The target is an HPt domain-containing protein from Bacillota.

Target sequence: MTVKECYECLGADYEDVSCRLRSEERILKFLKMVLKDTSFKDLCDAMEEQDYEKAFRAVHTLKGVLLNLGLTVQGRYAAALTEALRGRQENEEIKPLFTQLVSSYGEMCSAIKELAETSETGGIQNG

Starting antibody Fv, numbered sequentially along each chain: VH: QVQLQQWGAGLLKPSETLSLTCAVYGGLSDLFDWSWIRQPPGKGLEWIGEINDSGRTNYNPSLKSRVTMSVDTSKNQFSLKVSSVTAADTAVYFCARSLPGLPILRVWGKGTTVTVSS VL: QSVLTQPPSASGTPGQRVSISCSGSSSNLGGANVWWYQQLPGTAPKLLIFIFGNGPSGVPDRFSGSKSGTSASLAISGLRSEDEADYYCAALDSSLGARVFGTGTKVTVL

Predicted starting complex, target first:
Amino acid sequence: MTVKECYECLGADYEDVSCRLRSEERILKFLKMVLKDTSFKDLCDAMEEQDYEKAFRAVHTLKGVLLNLGLTVQGRYAAALTEALRGRQENEEIKPLFTQLVSSYGEMCSAIKELAETSETGGIQNG
Amino acid sequence: QVQLQQWGAGLLKPSETLSLTCAVYGGLSDLFDWSWIRQPPGKGLEWIGEINDSGRTNYNPSLKSRVTMSVDTSKNQFSLKVSSVTAADTAVYFCARSLPGLPILRVWGKGTTVTVSS
Amino acid sequence: QSVLTQPPSASGTPGQRVSISCSGSSSNLGGANVWWYQQLPGTAPKLLIFIFGNGPSGVPDRFSGSKSGTSASLAISGLRSEDEADYYCAALDSSLGARVFGTGTKVTVL
């Protein structure tokens, strides 16, 4: 799978990110860095602790990371959760929005891992 | 930090009802679901069912006819009953709390050994 | 069949990489996330992998997971003696409406 195909699979904006970064190699490098980004892990930890100040900060950072890379679907889910957490208090919107973000983020991570493996191993995939 | 403490009868005769309780230190919240899981000696894990803080349940179909779960929000407790026990119900029983909004069980009690004698 | 199937055992020497497979179906691994537990003797299971090959805080990075189609894998790199334990995959099965656990794999460090 190519970087462009990965973006198409995710419904992401390849044209925008390609124009800004100008190199498929550079885009791939930043996508791999998303897998190492701590914002999502920090969000999950904060939600488990019910620490809504930390949760807000984590998802706000995550939103910026995702939108900067043209990952617009996941970025919009992160934005929605950012708004639900702006009051730093538990409410009815948080659980369904967090669940939706986690699911979409996971699909994104799986696609990026597949892309990284095919660029390194010539297309051999293991589960 | 949330902790789960569990208790209940450890020795039963066939046909009796198993009854276990799990207290949630840190309180109940609608972000989480609470589960019971069992593990027969030397064997793998079996999910029994889950309950939320409003009392809505979802049970493993293989056990559904014999299982009842309940929640007491005033005491921050949830409970399991398994009716008509046999030797096959001998196991360590765990209570557990999910991650918020996810089916993944994160926080586990220490387990309660239940033995069904002949 | 909703049971996730794992090899009953796996082994390695310290420093080696050990992989544990988990085989499922379209109703579980084909459409759902996979997560993994470590169970030391006499203890409750501990969550190792919860989202897309990543573990929660406090889990060493040498544990990693992957999923493709109806199969999943847990890899332990840099095998250590404290990794000797039972390992279980888990998923939500959509046809049963239930959580399902794998058959379990005992890892032995030689």

Nothing here was measured: the structures and the effects on binding are all computational predictions.

## Light 32, 54 and 55

What does light A32P+N54F+G55R do, when A32 has no steady contact and N54 and G55 only graze target K113 and K41, respectively?

The modelled interface improves greatly, and this becomes the working design. Light F54 lies against target K36, D37, T38 and K41, while light P32 and R55 make only glancing contacts. Heavy D33 gains a salt bridge to target K95, and heavy R106 loses one to E48. Burying the new ring may help, but the changes are not tried separately.

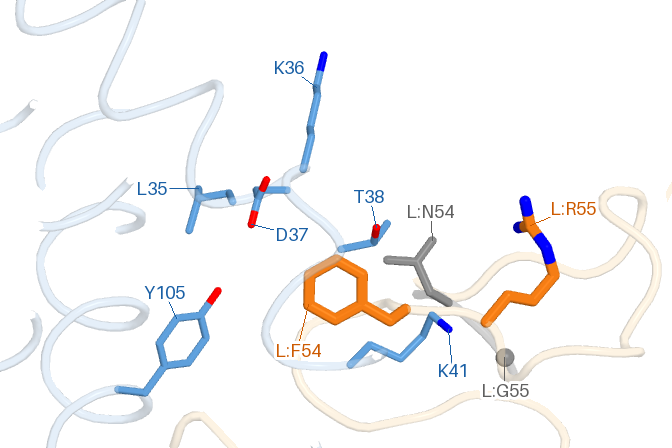
Light N54F+G55R near target K36, D37, T38 and K41, with the old binder laid onto the new pose (old side chains gray, new orange, target blue). These views use one predicted model apiece and draw its polar contacts as dashes; a bond that most other predictions lack is treated as absent in the text.

## Light 53

Light G53 in CDR-L2 has no lasting target contact, so what comes of G53M?

Predicted binding is about the same, and glycine stays. The methionine reaches target L35, but light F52 loses its packing on Y105 and G106, perhaps offsetting the gain.

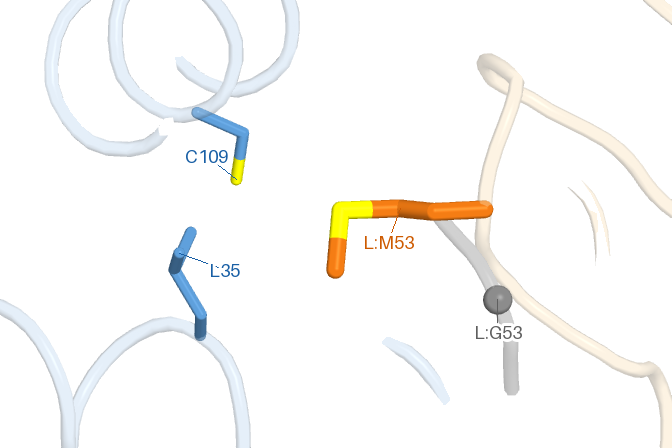
Light G53M with target L35 and C109.

## Heavy 104

Does heavy I104S matter, given that this CDR-H3 isoleucine makes no steady contact with the target?

The calculation favors it, and it is kept. Serine makes no steady contact either, though light F54 now meets target F40 and light S57 gains a backbone hydrogen bond with D45. The benefit is presumably indirect.

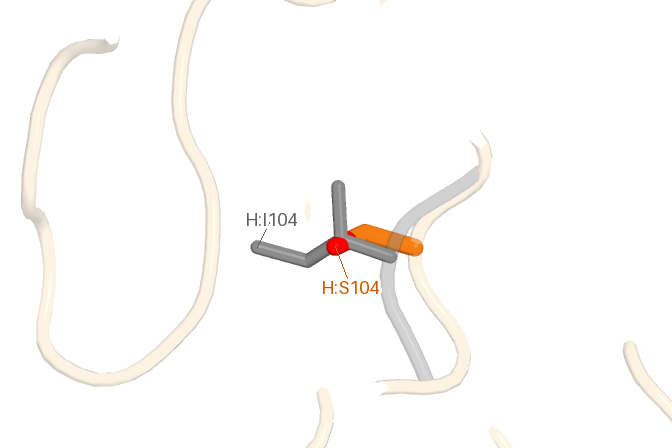
Heavy I104S, with no target residue close enough to draw.

## Heavy 101

Heavy G101 in CDR-H3 just brushes target T99 and V102. How does G101Y fare?

Predicted binding is far weaker, so glycine remains. Tyrosine rests on target T99 and hydrogen-bonds to S103, but heavy L99 and V107 lose packing on E48, and heavy L102 on F98. The loop may need glycine's small size or flexibility to seat its neighbors.

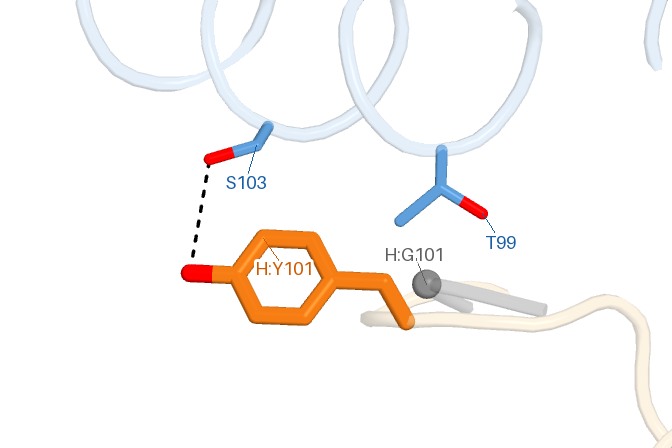
Heavy G101Y with target T99 and S103.

## Heavy 106

What follows heavy R106H, where the arginine forms a salt bridge with target D45 and lies against E48?

The modelled interface deteriorates sharply, and the change is dropped. No reliable pose emerges. Histidine is shorter and mostly uncharged, so it probably cannot replace arginine at this acidic patch.

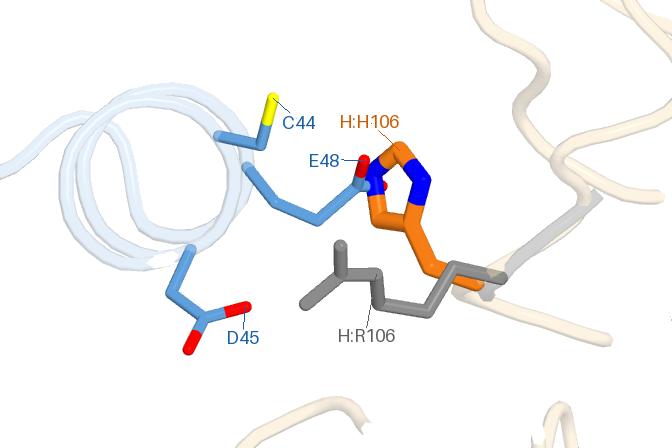
Heavy R106H laid onto the earlier design's pose, with target C44, D45 and E48.

## Heavy 28

Heavy L28 in CDR-H1 only skims target Q50. What does L28F bring?

The prediction hardly moves, and leucine is retained. The ring finds no steady partner on the target, suggesting a peripheral position.

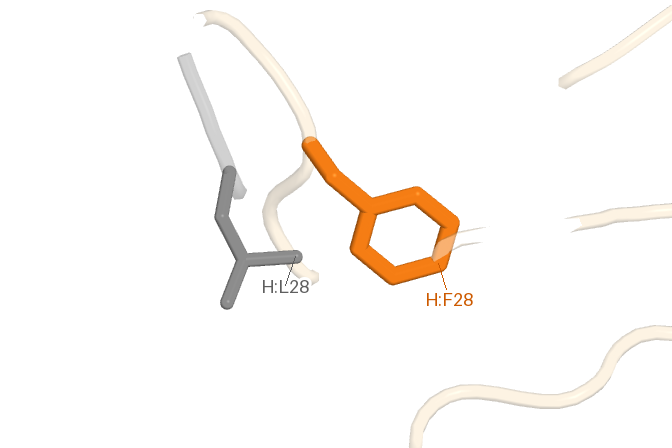
Heavy L28F, with no target residue within drawing range.

## Light 53 with heavy S104

How does light G53M fare with heavy S104 in place and the glycine still without a steady contact?

This time the variant is expected to be a stronger binder and becomes the working design. Methionine again meets target L35, a reasonable hydrophobic match, and light P32 and I51 again gain packing. The contacts lost differ from before, but do not clearly explain the different outcome.

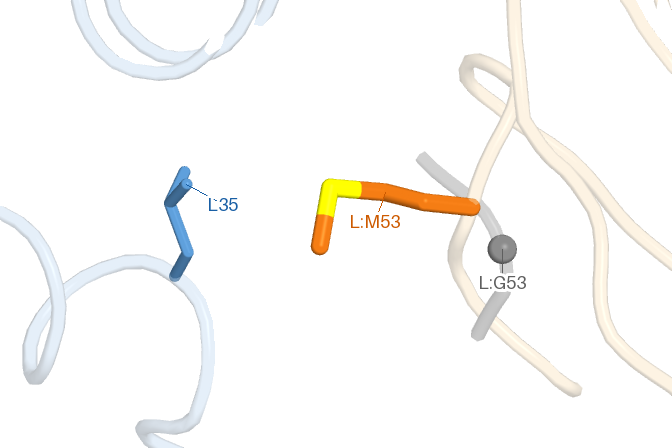
Light G53M beside target L35.

## Heavy 100

What happens when heavy P100V replaces a proline resting on target K95 and F98?

The calculation shows no real preference, so proline stays. Valine keeps only K95, and heavy D30 and D33 lose their polar bonds to that lysine. New packing by heavy L31 on target Y52 and E90 may compensate.

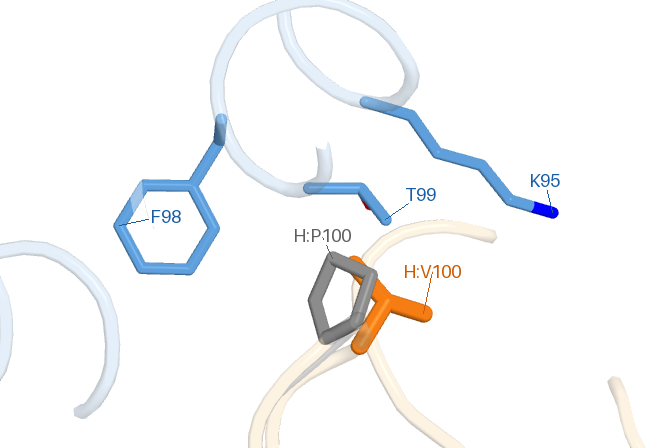
Heavy P100V with target K95, F98 and T99.

## Light 55

Light R55 makes only slight contact with target K41. Does R55N alter the picture?

Predicted binding holds level, and the change is not adopted. Asparagine also just grazes K41, so the positive charge here seems to matter little.

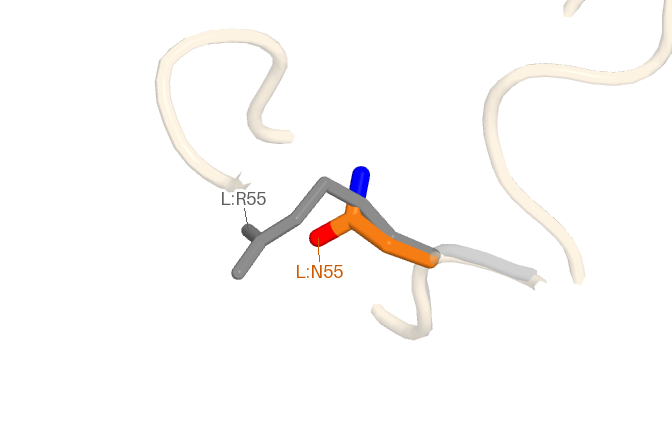
Light R55N, with no target residue near enough to show.

## Heavy 32 and 106, light 32

What about heavy F32Y+R106N with light P32V? Heavy F32 lies on target E48 and Q50, heavy R106 forms salt bridges with D45 and E48, and light P32 covers G106 and E107.

The variant is strongly disfavored by the calculation and set aside. It cannot be placed on the target with confidence. Losing the arginine is a plausible cause, given heavy R106H, but the other changes may contribute.

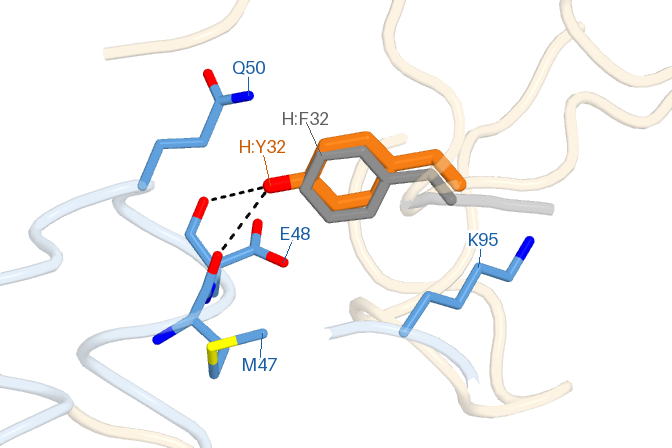
Heavy F32Y with target M47, E48, Q50 and K95.

## Heavy 101, light 32 and 51

Heavy G101 grazes target T99 and V102, light P32 meets G106 and E107, and light I51 sits on F40. How does heavy G101R with light P32L+I51W compare?

It is expected to be a much weaker binder and is not kept. The arginine hydrogen-bonds to target S103, the leucine meets C109, and the tryptophan spans F40, V102 and G106. However, salt bridges from heavy D33 to target K95 and heavy R106 to E48 disappear. The combined bulk may shift how the antibody sits.

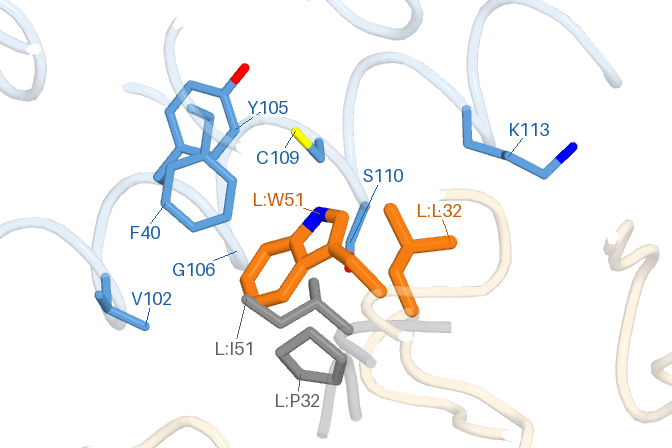
Light P32L+I51W near target F40, V102, G106 and C109.

## Light 52

What does light F52W do where phenylalanine lies against target C109 and S110?

Modelled binding is essentially unchanged, and phenylalanine remains. Tryptophan keeps both contacts, reaches target K113 and hydrogen-bonds to S110. There appears to be room for the larger ring, though the contacts do not explain why it brings no gain.

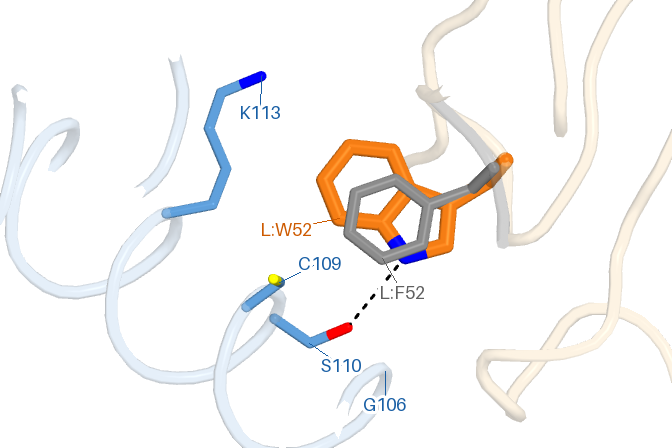
Light F52W with target G106, C109, S110 and K113.

## Heavy 97 and 101, light 51

What results from heavy R97N+G101E with light I51L? Heavy R97 holds target E48 by a salt bridge and a hydrogen bond to its backbone, heavy G101 skims T99 and V102, and light I51 touches F40.

The modelled interface deteriorates badly, so the working design stands. The glutamate forms a salt bridge with target K95 and the leucine keeps F40, but the asparagine has no steady contact. Giving up the hold on E48, the glycine or both may be responsible.

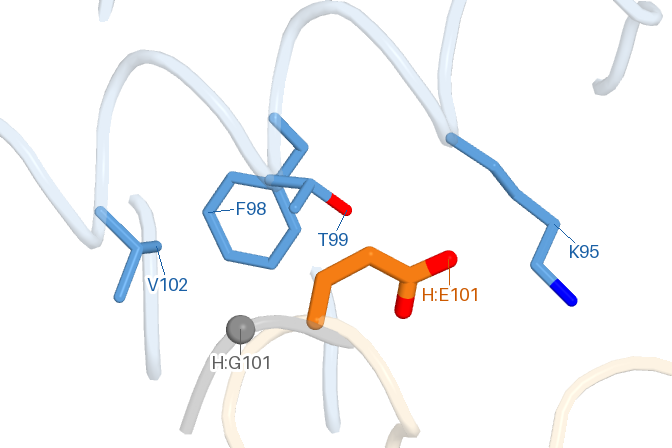
Heavy G101E with target K95, F98, T99 and V102.

## Other residues at the same positions

Starting from those same contacts, how does heavy R97H+G101W with light I51L fare?

Predicted binding is again far weaker, and the variant is discarded. Its pose is too uncertain to read contacts from. A large ring at heavy 101 may be harmful, as with G101Y, but its share cannot be separated out.

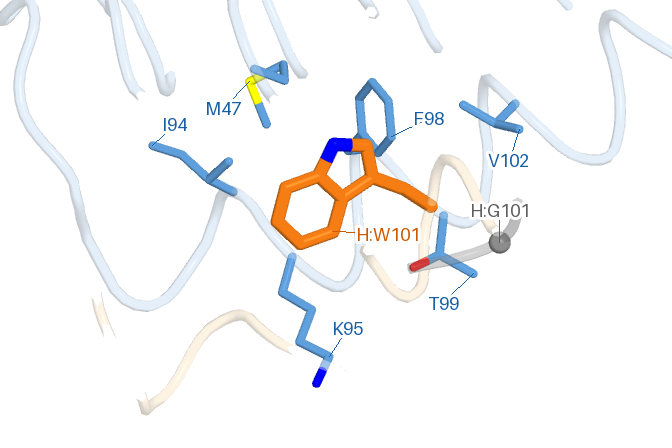
Heavy G101W laid onto the earlier design's pose, near target K95, F98, T99 and V102.

## Heavy 30, 33 and 100

What does heavy D30S+D33Y+P100V do around target K95? Heavy D30 has a backbone hydrogen bond with it and sits near the like-charged target E90, heavy D33 forms a salt bridge with it, and heavy P100 rests on it and F98.

The changes are expected neither to help nor to hurt overall, and are left out. Serine only grazes target E90 and K95, tyrosine has no steady contact, and valine keeps K95. Reduced repulsion and added packing by heavy L31 may balance the lost bonds.

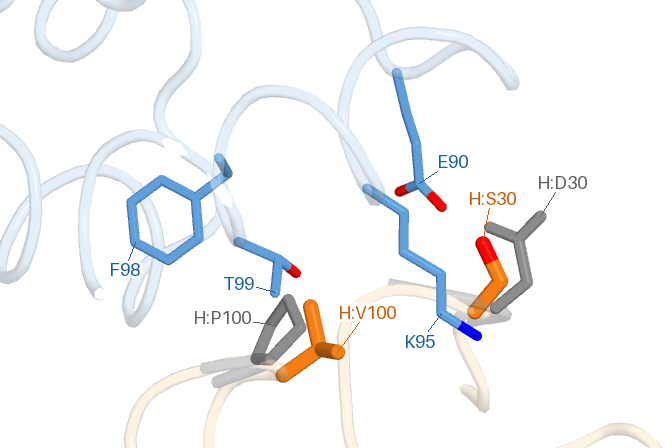
Heavy D30S+P100V with target E90, K95, F98 and T99.

## Heavy 31, 32 and 102

Heavy L31 touches target M47 and K95, heavy F32 touches E48 and Q50, and heavy L102 touches C44 and V102. What is the effect of heavy L31W+F32R+L102Y?

The calculation strongly disfavors it, and none of it is carried forward. Tryptophan trades target M47 for E90, arginine merely brushes Q50, and tyrosine adds F98. Heavy R106 also loses its salt bridge to target E48. A looser fit around M47 and E48 is a possible cause, though no single change can be blamed.

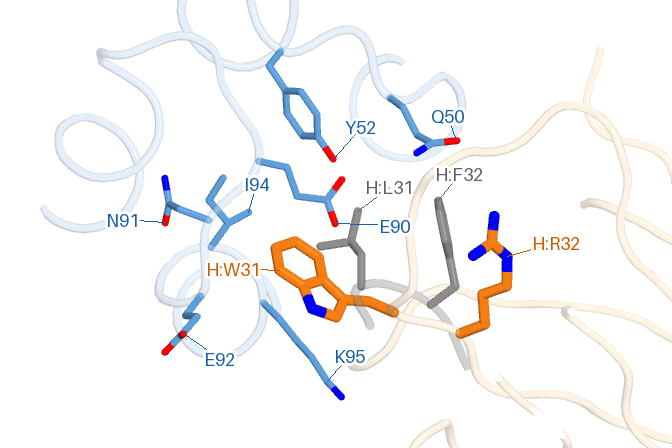
Heavy L31W+F32R near target Q50, Y52, E90 and K95.

## Heavy 30

How does heavy D30E fare, where aspartate sits near acidic target E90 and has a backbone hydrogen bond with K95?

Predicted binding is much as before, and aspartate stays. Glutamate keeps the hydrogen bond without the close approach to E90, suggesting that this repulsion costs little.

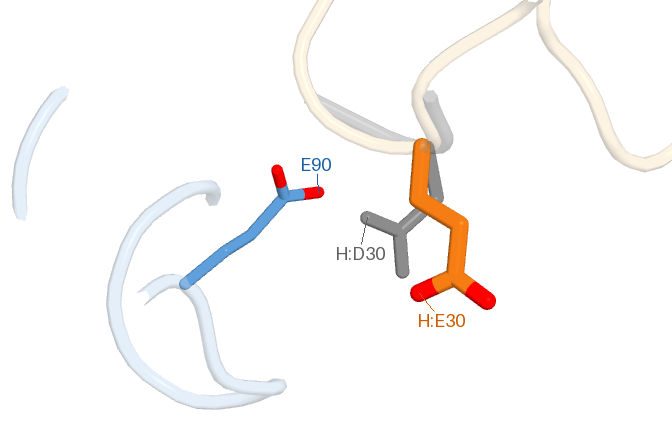
Heavy D30E beside target E90.

## What the target wants

The best design carries heavy I104S and light A32P+G53M+N54F+G55R. It has a confidently modelled interface and is predicted to bind far more strongly than the start.

Final sequence: VH: QVQLQQWGAGLLKPSETLSLTCAVYGGLSDLFDWSWIRQPPGKGLEWIGEINDSGRTNYNPSLKSRVTMSVDTSKNQFSLKVSSVTAADTAVYFCARSLPGLPSLRVWGKGTTVTVSS VL: QSVLTQPPSASGTPGQRVSISCSGSSSNLGGPNVWWYQQLPGTAPKLLIFIFMFRPSGVPDRFSGSKSGTSASLAISGLRSEDEADYYCAALDSSLGARVFGTGTKVTVL

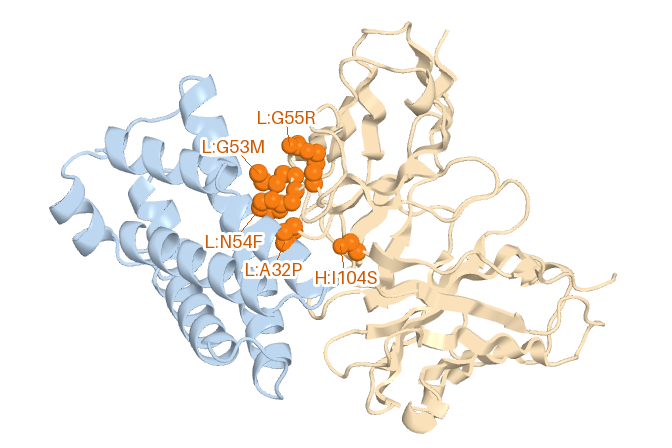
The final complex, with the target pale blue, the binder pale orange and side chains that differ from the start as orange spheres.

The predictions favor long, positive side chains facing target D45 and E48, most clearly arginine at heavy 106 and probably at heavy 97. They also favor a compact, hydrophobic CDR-H3 tip, with heavy L99, P100 and L102 covering target C44, M47, F98 and V102, and glycine at heavy 101. Nonpolar heavy L31 and F32 adjoin this patch, while serine is preferred to isoleucine at heavy 104 despite lacking steady contact.

On the light chain, the favored design spreads hydrophobic residues from F50 to F54 over target L35, F40, C44, Y105 and C109, with light P32 against G106 and E107. Heavy 28, 30, 33 and 100 and light 52 and 55 tolerate the alternatives tried without predicted gain.

The calculations argue against replacing the arginines at the acidic patch, enlarging heavy 101, or putting larger or more polar residues at heavy 31, 32 and 102 together. A side chain can gain contacts of its own while the modelled interface as a whole deteriorates.